# Side chains at the interface of a nanobody and phosphoserine phosphatase 1

The target is bacterial phosphoserine phosphatase 1: MLAPNVTIYFIRHGETDWNAAMRMQGQRDIPLNETGRAQAARNGRGLHESITNPDLYDYVASPLIRARETMEIVRGELGLPAAEYRTEPILKEIHFGEWEGFTWEELRAKAPEAIDARFDDPWNCTSPGGESYAMLSKRAEKWLISVKCDTVVVSHGGVSRCLRGLLLGLDHNEIPHLPVPQDQFLQINGNGLEWI

The starting nanobody, numbered sequentially like the target: QVQLQESGGGLVQAGGSLRLSCTTSGRTLDIYKFSWFRQAPGEEREFVGAIFWLDGITYYADSVKGRFTISRDNAKNTFYLQMNSLKTEDTAVYYCAARNALSRRSGNVPDYWGQGTQVTVSS

The predicted pose of the binder on its target:
Amino acid sequence: MLAPNVTIYFIRHGETDWNAAMRMQGQRDIPLNETGRAQAARNGRGLHESITNPDLYDYVASPLIRARETMEIVRGELGLPAAEYRTEPILKEIHFGEWEGFTWEELRAKAPEAIDARFDDPWNCTSPGGESYAMLSKRAEKWLISVKCDTVVVSHGGVSRCLRGLLLGLDHNEIPHLPVPQDQFLQINGNGLEWI
Amino acid sequence: QVQLQESGGGLVQAGGSLRLSCTTSGRTLDIYKFSWFRQAPGEEREFVGAIFWLDGITYYADSVKGRFTISRDNAKNTFYLQMNSLKTEDTAVYYCAARNALSRRSGNVPDYWGQGTQVTVSS
């Protein structure tokens, strides 16, 4: 659980062309599109209105380019030097392995039994060469436990889903399907979770 | 903010089929998980299945898997429970329900409930 006087602002990276095309990105390094840049800027302005002393927060991003670009835009909206944040590999998106680059429709046409099994048990199913949500949840929990001070984090949909599942005690069948808006961000503190 | 109205309940013989509808109202349905629950006399309310409005992904209780199917019609703001191969133990009041999937509340309790519709399966 989160330390009692710590606030986390969790920002999902802005839209990429693969988001728009419903293609699984995983750990493929796809940059923001124009919509994604606008979303990052909106979230940066929302964050600027939400925090008093932005200089005092720890800033950490997934090393994937879409997260780093989002962090840099957000920091610009806060009036902070864009590149002065750290990266943390534990915050990378779920690894989809051999499924990266495909839509669910394309994969179901190619490997219907594997995809049926995935939807029957999305928590435990591991794509070839990839990760399950159970594995992602374990590394997301390790990161959450490591947070000791007020933090602004930029990461991915899968990580957001797992953190929310951990904090709210959600069913494993629900977590992989939780919505993660890219034009809002999540405030996490001792009082709970709020979308901004 | 979300209102739910069930319809389609009734009497059906064992082995038969019945389709329930739940008409929804409200804004931004994409952020909701919609569910069916049922309650037999003297029993606790039991989960039947759910659908996430945004992507249409469904999941079901083991007791109904393979027999019941949930679907949605975006244009009508309605989701359905198609019940096939009905058994007498499926007799219950069926409720539709909604949970804001962006909810900050702990647990999995729905935020909104319909009034219920009776399904009676006779032998």

Nothing here has been assayed: the structures and all effects on binding are a model's predictions.

## CDR3 and the loop at target Asp171

The first candidate puts arginine in place of Asn108, in the nanobody's CDR3 loop. Due to this change, the predicted interaction is badly undermined. Asn108 rests against target Leu170 and hydrogen-bonds to target Asp171, including its backbone. With arginine, the model cannot place the nanobody reliably. A short amide probably fits this loop in a way that a long, charged side chain cannot, and the starting sequence remains the working design.

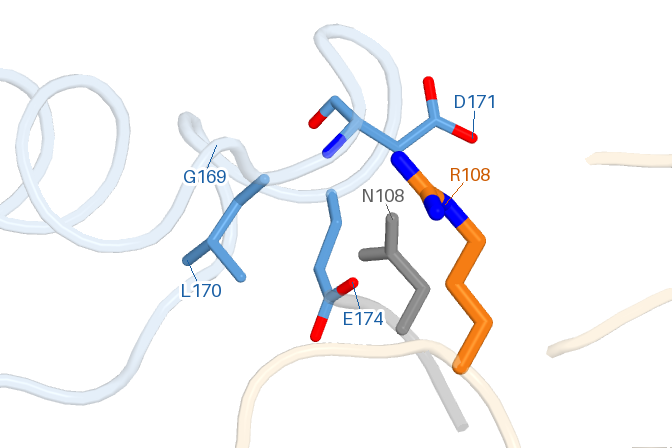
Arginine in place of Asn108 beside target Gly169, Leu170, Asp171 and Glu174, with the old side chain gray, the new one orange and target residues blue. In every panel, a dashed line is a polar contact in that particular model; a bond that most other predictions lack is treated as absent in the text.

## The helix carrying target Glu174 and His177

Next come asparagine in place of Lys33, in CDR1, and glutamine in place of Phe52, in CDR2. Against the working design, this candidate is at a large disadvantage in predicted binding. Lys33 forms a salt bridge with target Glu174, while Phe52 lies against target Glu174 and His177. The variant has no dependable modelled arrangement. Losing the charge, the ring or both could be responsible, and neither change is kept.

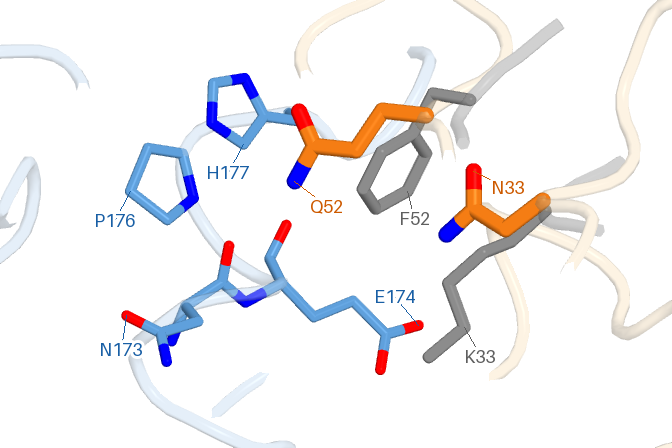
Asparagine in place of Lys33 and glutamine in place of Phe52, laid onto the earlier design's pose near target Asn173, Glu174, Pro176 and His177.

With tryptophan in place of Ile57, in CDR2, the target is expected to be bound far better than by the working design. Isoleucine touches target Phe119 and His177. The broad indole keeps both and also reaches target Asn173 and Glu174, plausibly covering this helical surface more fully.

The whole nanobody shifts as well. Its Leu54 meets target Pro179, and its Asp55 settles against target His177 with a hydrogen bond. In exchange, Lys33 stops packing against target Glu174, Tyr59 leaves target Asn173, and Gly107 loses a backbone hydrogen bond to target Leu168. This candidate becomes the working design.

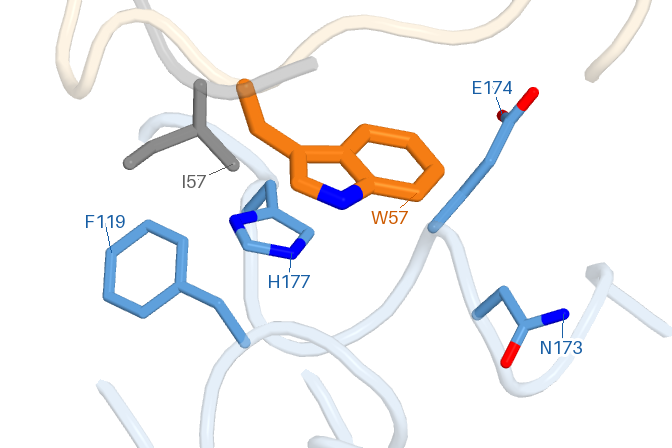
Tryptophan in place of Ile57, with target Phe119, Asn173, Glu174 and His177.

With leucine in place of the new Trp57, the modelled complex shows severely impaired binding. Where tryptophan spans target Phe119, Asn173, Glu174 and His177, leucine leaves the docking uncertain. Both leucine and isoleucine fall well short here, suggesting that a wide aromatic face offers something that hydrophobicity alone does not. Trp57 stays.

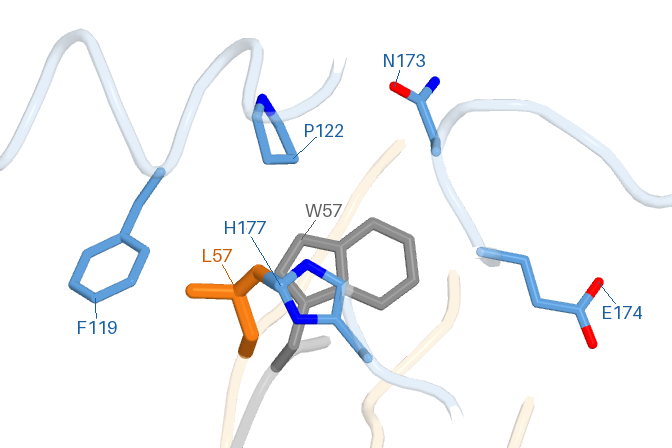
Leucine in place of Trp57, with target Phe119, Pro122, Asn173, Glu174 and His177.

Another candidate has proline in place of Phe52. This change greatly weakens the predicted interaction. The ring that lies against target Glu174 and His177 is gone, and no trustworthy structure emerges. Proline also restricts the backbone, so the cause may be a distorted CDR2 as much as lost packing. Phe52 is retained.

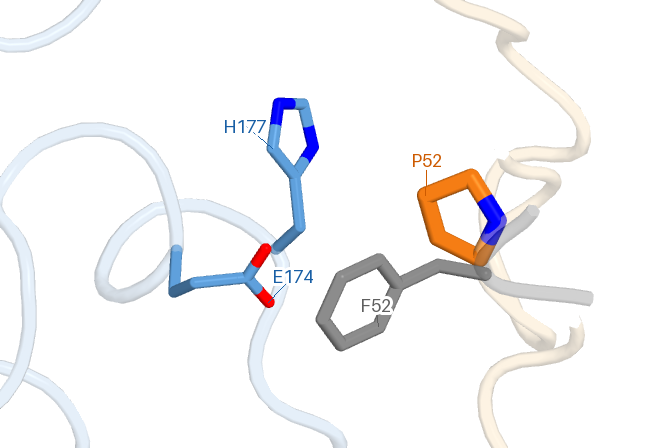
Proline in place of Phe52, with target Glu174 and His177.

## The strand at target Leu193

Glutamine in place of Arg104, in CDR3, ties with the working design in predicted binding. Arg104 forms a salt bridge with target Glu194 in the starting complex, but in the working design it only grazes target Leu168. Glutamine rests against target Leu193, and the nanobody's Tyr59 gains contact with target Glu174. These additions bring no clear benefit, so the change is set aside.

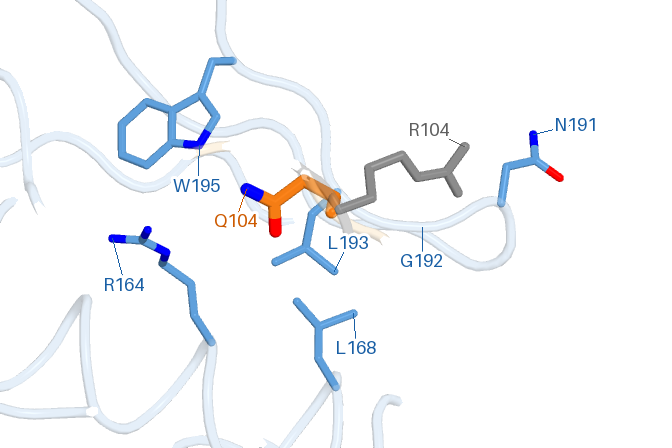
Glutamine in place of Arg104, with target residues including Arg164, Leu168, Leu193 and Trp195.

With threonine in place of Arg104, the model expects the target to be bound better than by the working design. Like glutamine, threonine lies against target Leu193, but it also hydrogen-bonds to that residue's backbone. A hydroxyl on a short side chain can meet a strand with little loss of flexibility, which may explain the difference. Elsewhere, the nanobody's Lys33 and Tyr59 gain packing against target Glu174. Thr104 joins the working design.

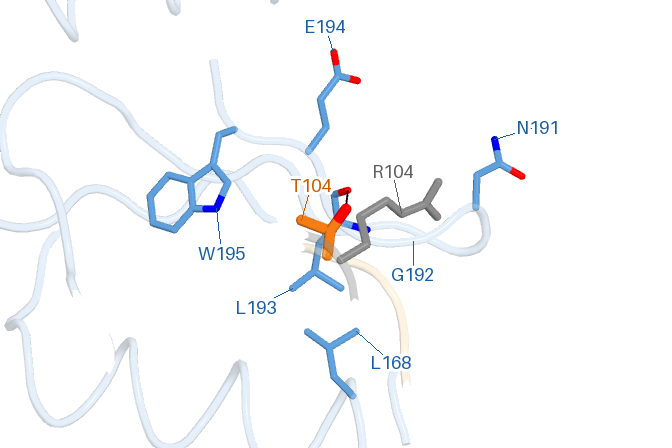
Threonine in place of Arg104, with target residues including Leu168, Leu193, Glu194 and Trp195.

## Around target Pro179

With tyrosine in place of Ala101, in CDR3, the complex shows impaired binding in the model. Alanine touches target Pro179 and uses its backbone to hydrogen-bond to target Arg164. Tyrosine keeps both contacts, reaches target Leu178, and meets target Glu174 with packing and a hydrogen bond. Meanwhile, the nanobody's Tyr59 loses its contact with that glutamate. The added contacts do not explain the decline, though the ring may be costly to accommodate. Ala101 stays.

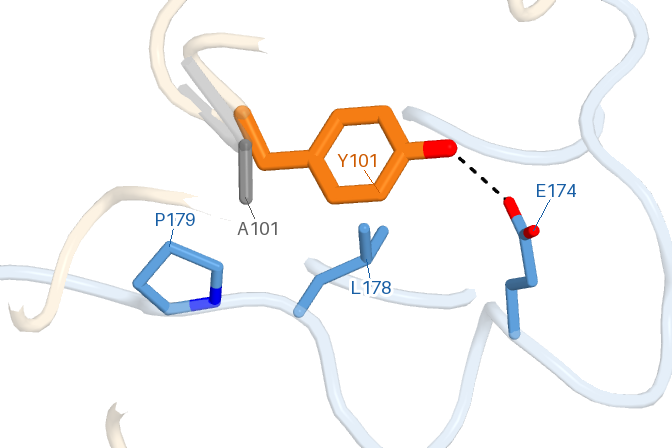
Tyrosine in place of Ala101, with target Glu174, Leu178 and Pro179.

Methionine in place of Ile31, in CDR1, leaves the predicted interaction essentially undisturbed. Isoleucine just brushes target Pro179, and the longer methionine makes fuller contact with it. That extra packing seems to count for little, and the working design keeps Ile31.

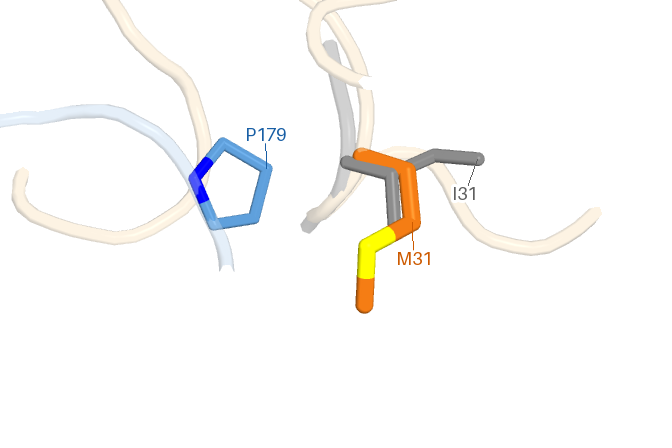
Methionine in place of Ile31, with target Pro179.

The next candidate combines valine in place of Ala101 with tyrosine in place of Arg105. In computed binding, the advantage goes to the working design. Valine preserves alanine's contacts with target Arg164 and Pro179, while Tyr105 trades a marginal touch on target Leu168 for no lasting contact. The nanobody's Asp55 gains packing against target Phe119, and its Lys33 loses packing against target Glu174. The result is consistent with position 101 preferring a small residue, but either change could be responsible, and both are dropped.

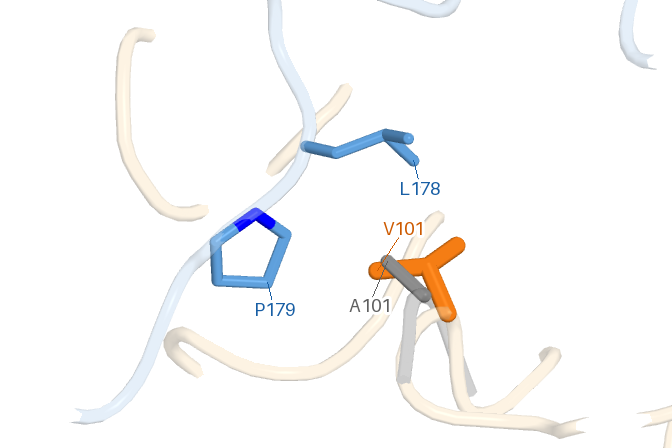
Valine in place of Ala101, with target Leu178 and Pro179.

With tryptophan in place of Leu102, the target is predicted to be bound far less well than by the working design. Leucine nestles among target Pro179, Pro181 and Trp195. The replacement keeps the prolines and the backbone hydrogen bond to target Trp195, but its packing moves from that residue to target Gln184. The nanobody's Gly107 regains its backbone bond to target Leu168, while Tyr59 parts from target Glu174. The indole may be too bulky for a hydrophobic patch that suits leucine, and Leu102 remains.

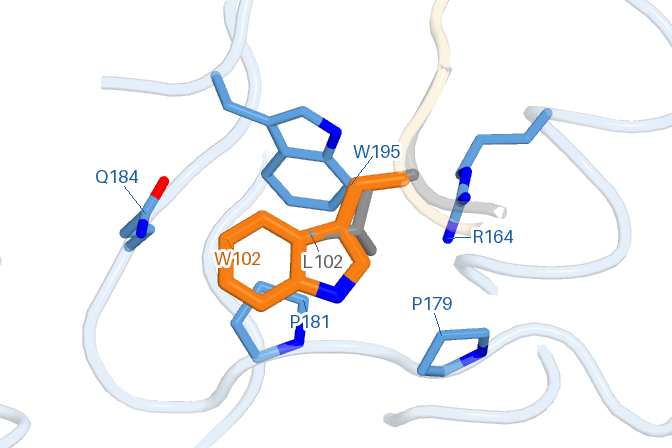
Tryptophan in place of Leu102, with target Arg164, Pro179, Pro181, Gln184 and Trp195.

## The helix end at target Leu168

With isoleucine in place of Gly107, the modelled complex shows about the same binding. Glycine only skims target Leu168 and Leu170, and isoleucine finds no consistent partner. The nanobody's Lys33 loses packing against target Glu174 at no evident cost. Position 107 appears to tolerate the bulk without using it, and glycine is kept.

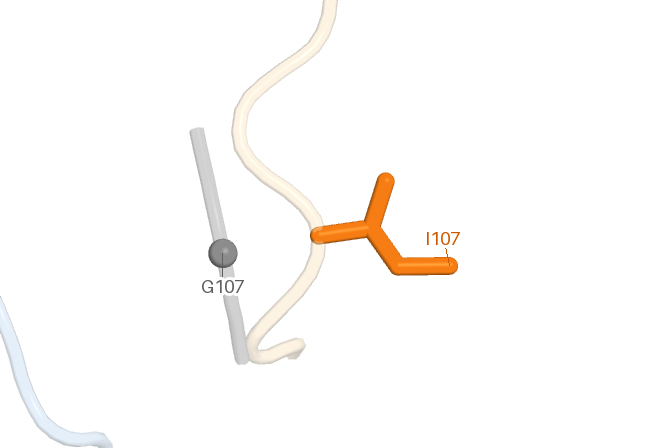
Isoleucine in place of Gly107, with no target residue close enough to draw.

Another pairing puts aspartate in place of Tyr59, in CDR2, and arginine in place of Ser106, in CDR3. Due to these changes, the predicted interaction is reinforced. Serine hardly reaches target Leu168, whereas arginine lies against it and hydrogen-bonds to the backbone of target Leu167. Helix ends like this one often expose carbonyls that suit arginine.

Asp59, by contrast, gives up tyrosine's packing and hydrogen bond with target Glu174, and sits near another negative charge, target Asp171. The contacts make Arg106 the likelier source of the gain, but neither change is tested alone. Both enter the working design.

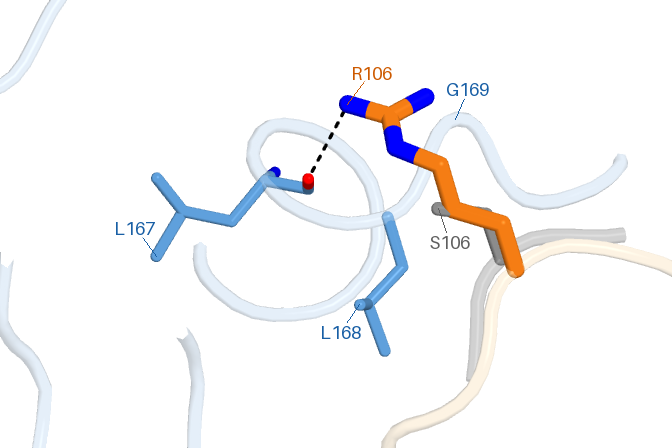
Arginine in place of Ser106, with target Leu167, Leu168 and Gly169.

Asparagine in place of both Ser103 and Arg105 loses to the working design in predicted binding. Each original residue makes only glancing contact with target Leu168, and neither asparagine holds on to the target. The larger differences lie elsewhere: Ala101 loses its hydrogen bond to target Arg164, and Arg106 loses its bond to target Leu167. Although Asp59 is no longer close to target Asp171, an altered CDR3 shape may outweigh that relief. The pair is not carried forward.

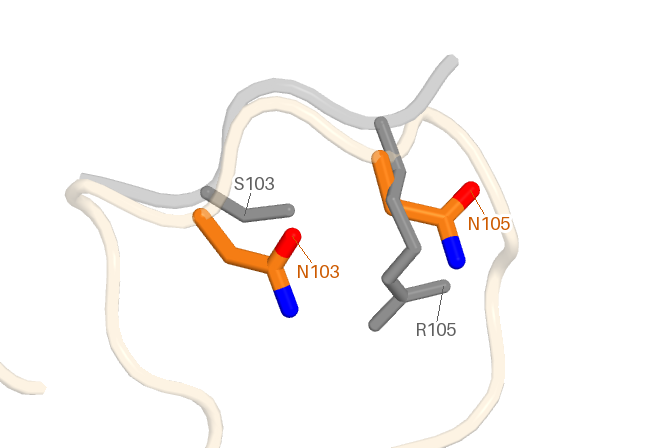
Asparagine in place of Ser103 and Arg105, with no target residue close enough to draw.

## CDR2 at target His177

With glutamine in place of Asp55, the target is expected to be bound far worse than by the working design. Asp55 sits against target His177 and hydrogen-bonds to it, while the glutamine variant has no convincing placement. Glutamine is longer and uncharged, so the contact may depend on aspartate's reach, its charge or both. Asp55 stays.

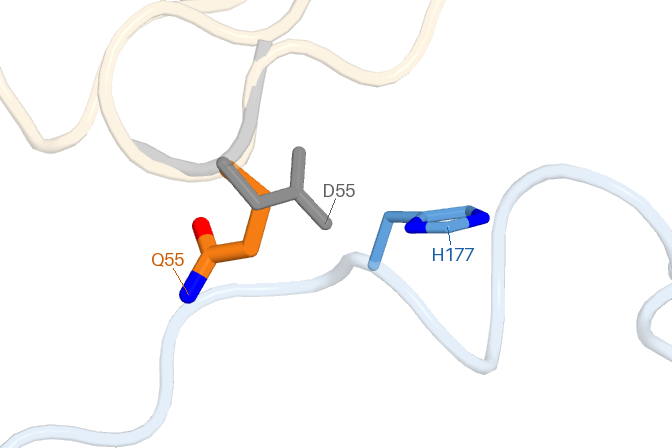
Glutamine in place of Asp55, laid onto the earlier design's pose beside target His177.

## The whole interface

The best design of the series carries Trp57, Asp59, Thr104 and Arg106. It is predicted to bind far better than the starting nanobody, and its interface is modelled with confidence.

Its sequence is: QVQLQESGGGLVQAGGSLRLSCTTSGRTLDIYKFSWFRQAPGEEREFVGAIFWLDGWTDYADSVKGRFTISRDNAKNTFYLQMNSLKTEDTAVYYCAARNALSTRRGNVPDYWGQGTQVTVSS

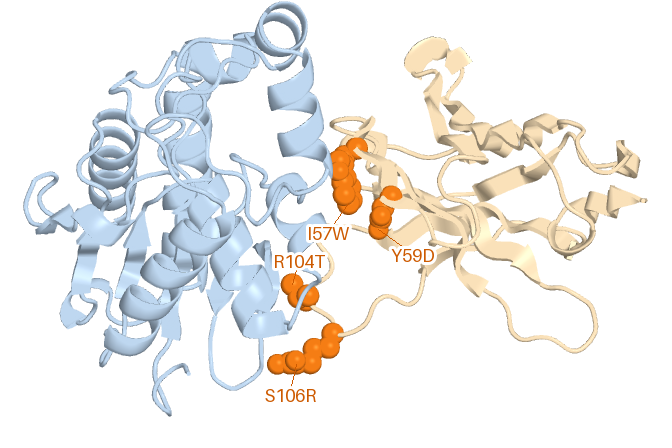
The whole final complex, with the target pale blue, the nanobody pale orange and side chains that differ from the start shown as orange spheres.

Around target Glu174 and His177, the predictions favor aromatic surface with well-placed polar partners. That means tryptophan at nanobody position 57, which in the final model also hydrogen-bonds to target His177 and the backbone of target Phe119, along with phenylalanine at 52 and aspartate at 55. Lys33 supplies a salt bridge to target Glu174, though its contribution is never isolated.

In CDR3, they favor a small alanine at 101, leucine at 102 against the target's prolines and Trp195, and threonine at 104 to reach the backbone of target Leu193. Arginine at 106 is favored together with Asp59, whose own value is uncertain. Asparagine is strongly preferred to arginine at 108, even though it is not among the main contacts in the final model.

The predictions argue against aliphatic replacements for the nanobody's Trp57, proline at 52, glutamine at 55, large aromatics at 101 or 102, and paired asparagines at 103 and 105. The substitutions tried at 31 and 107 make little difference. Added bulk is favored only where the target appears to have a surface to match it.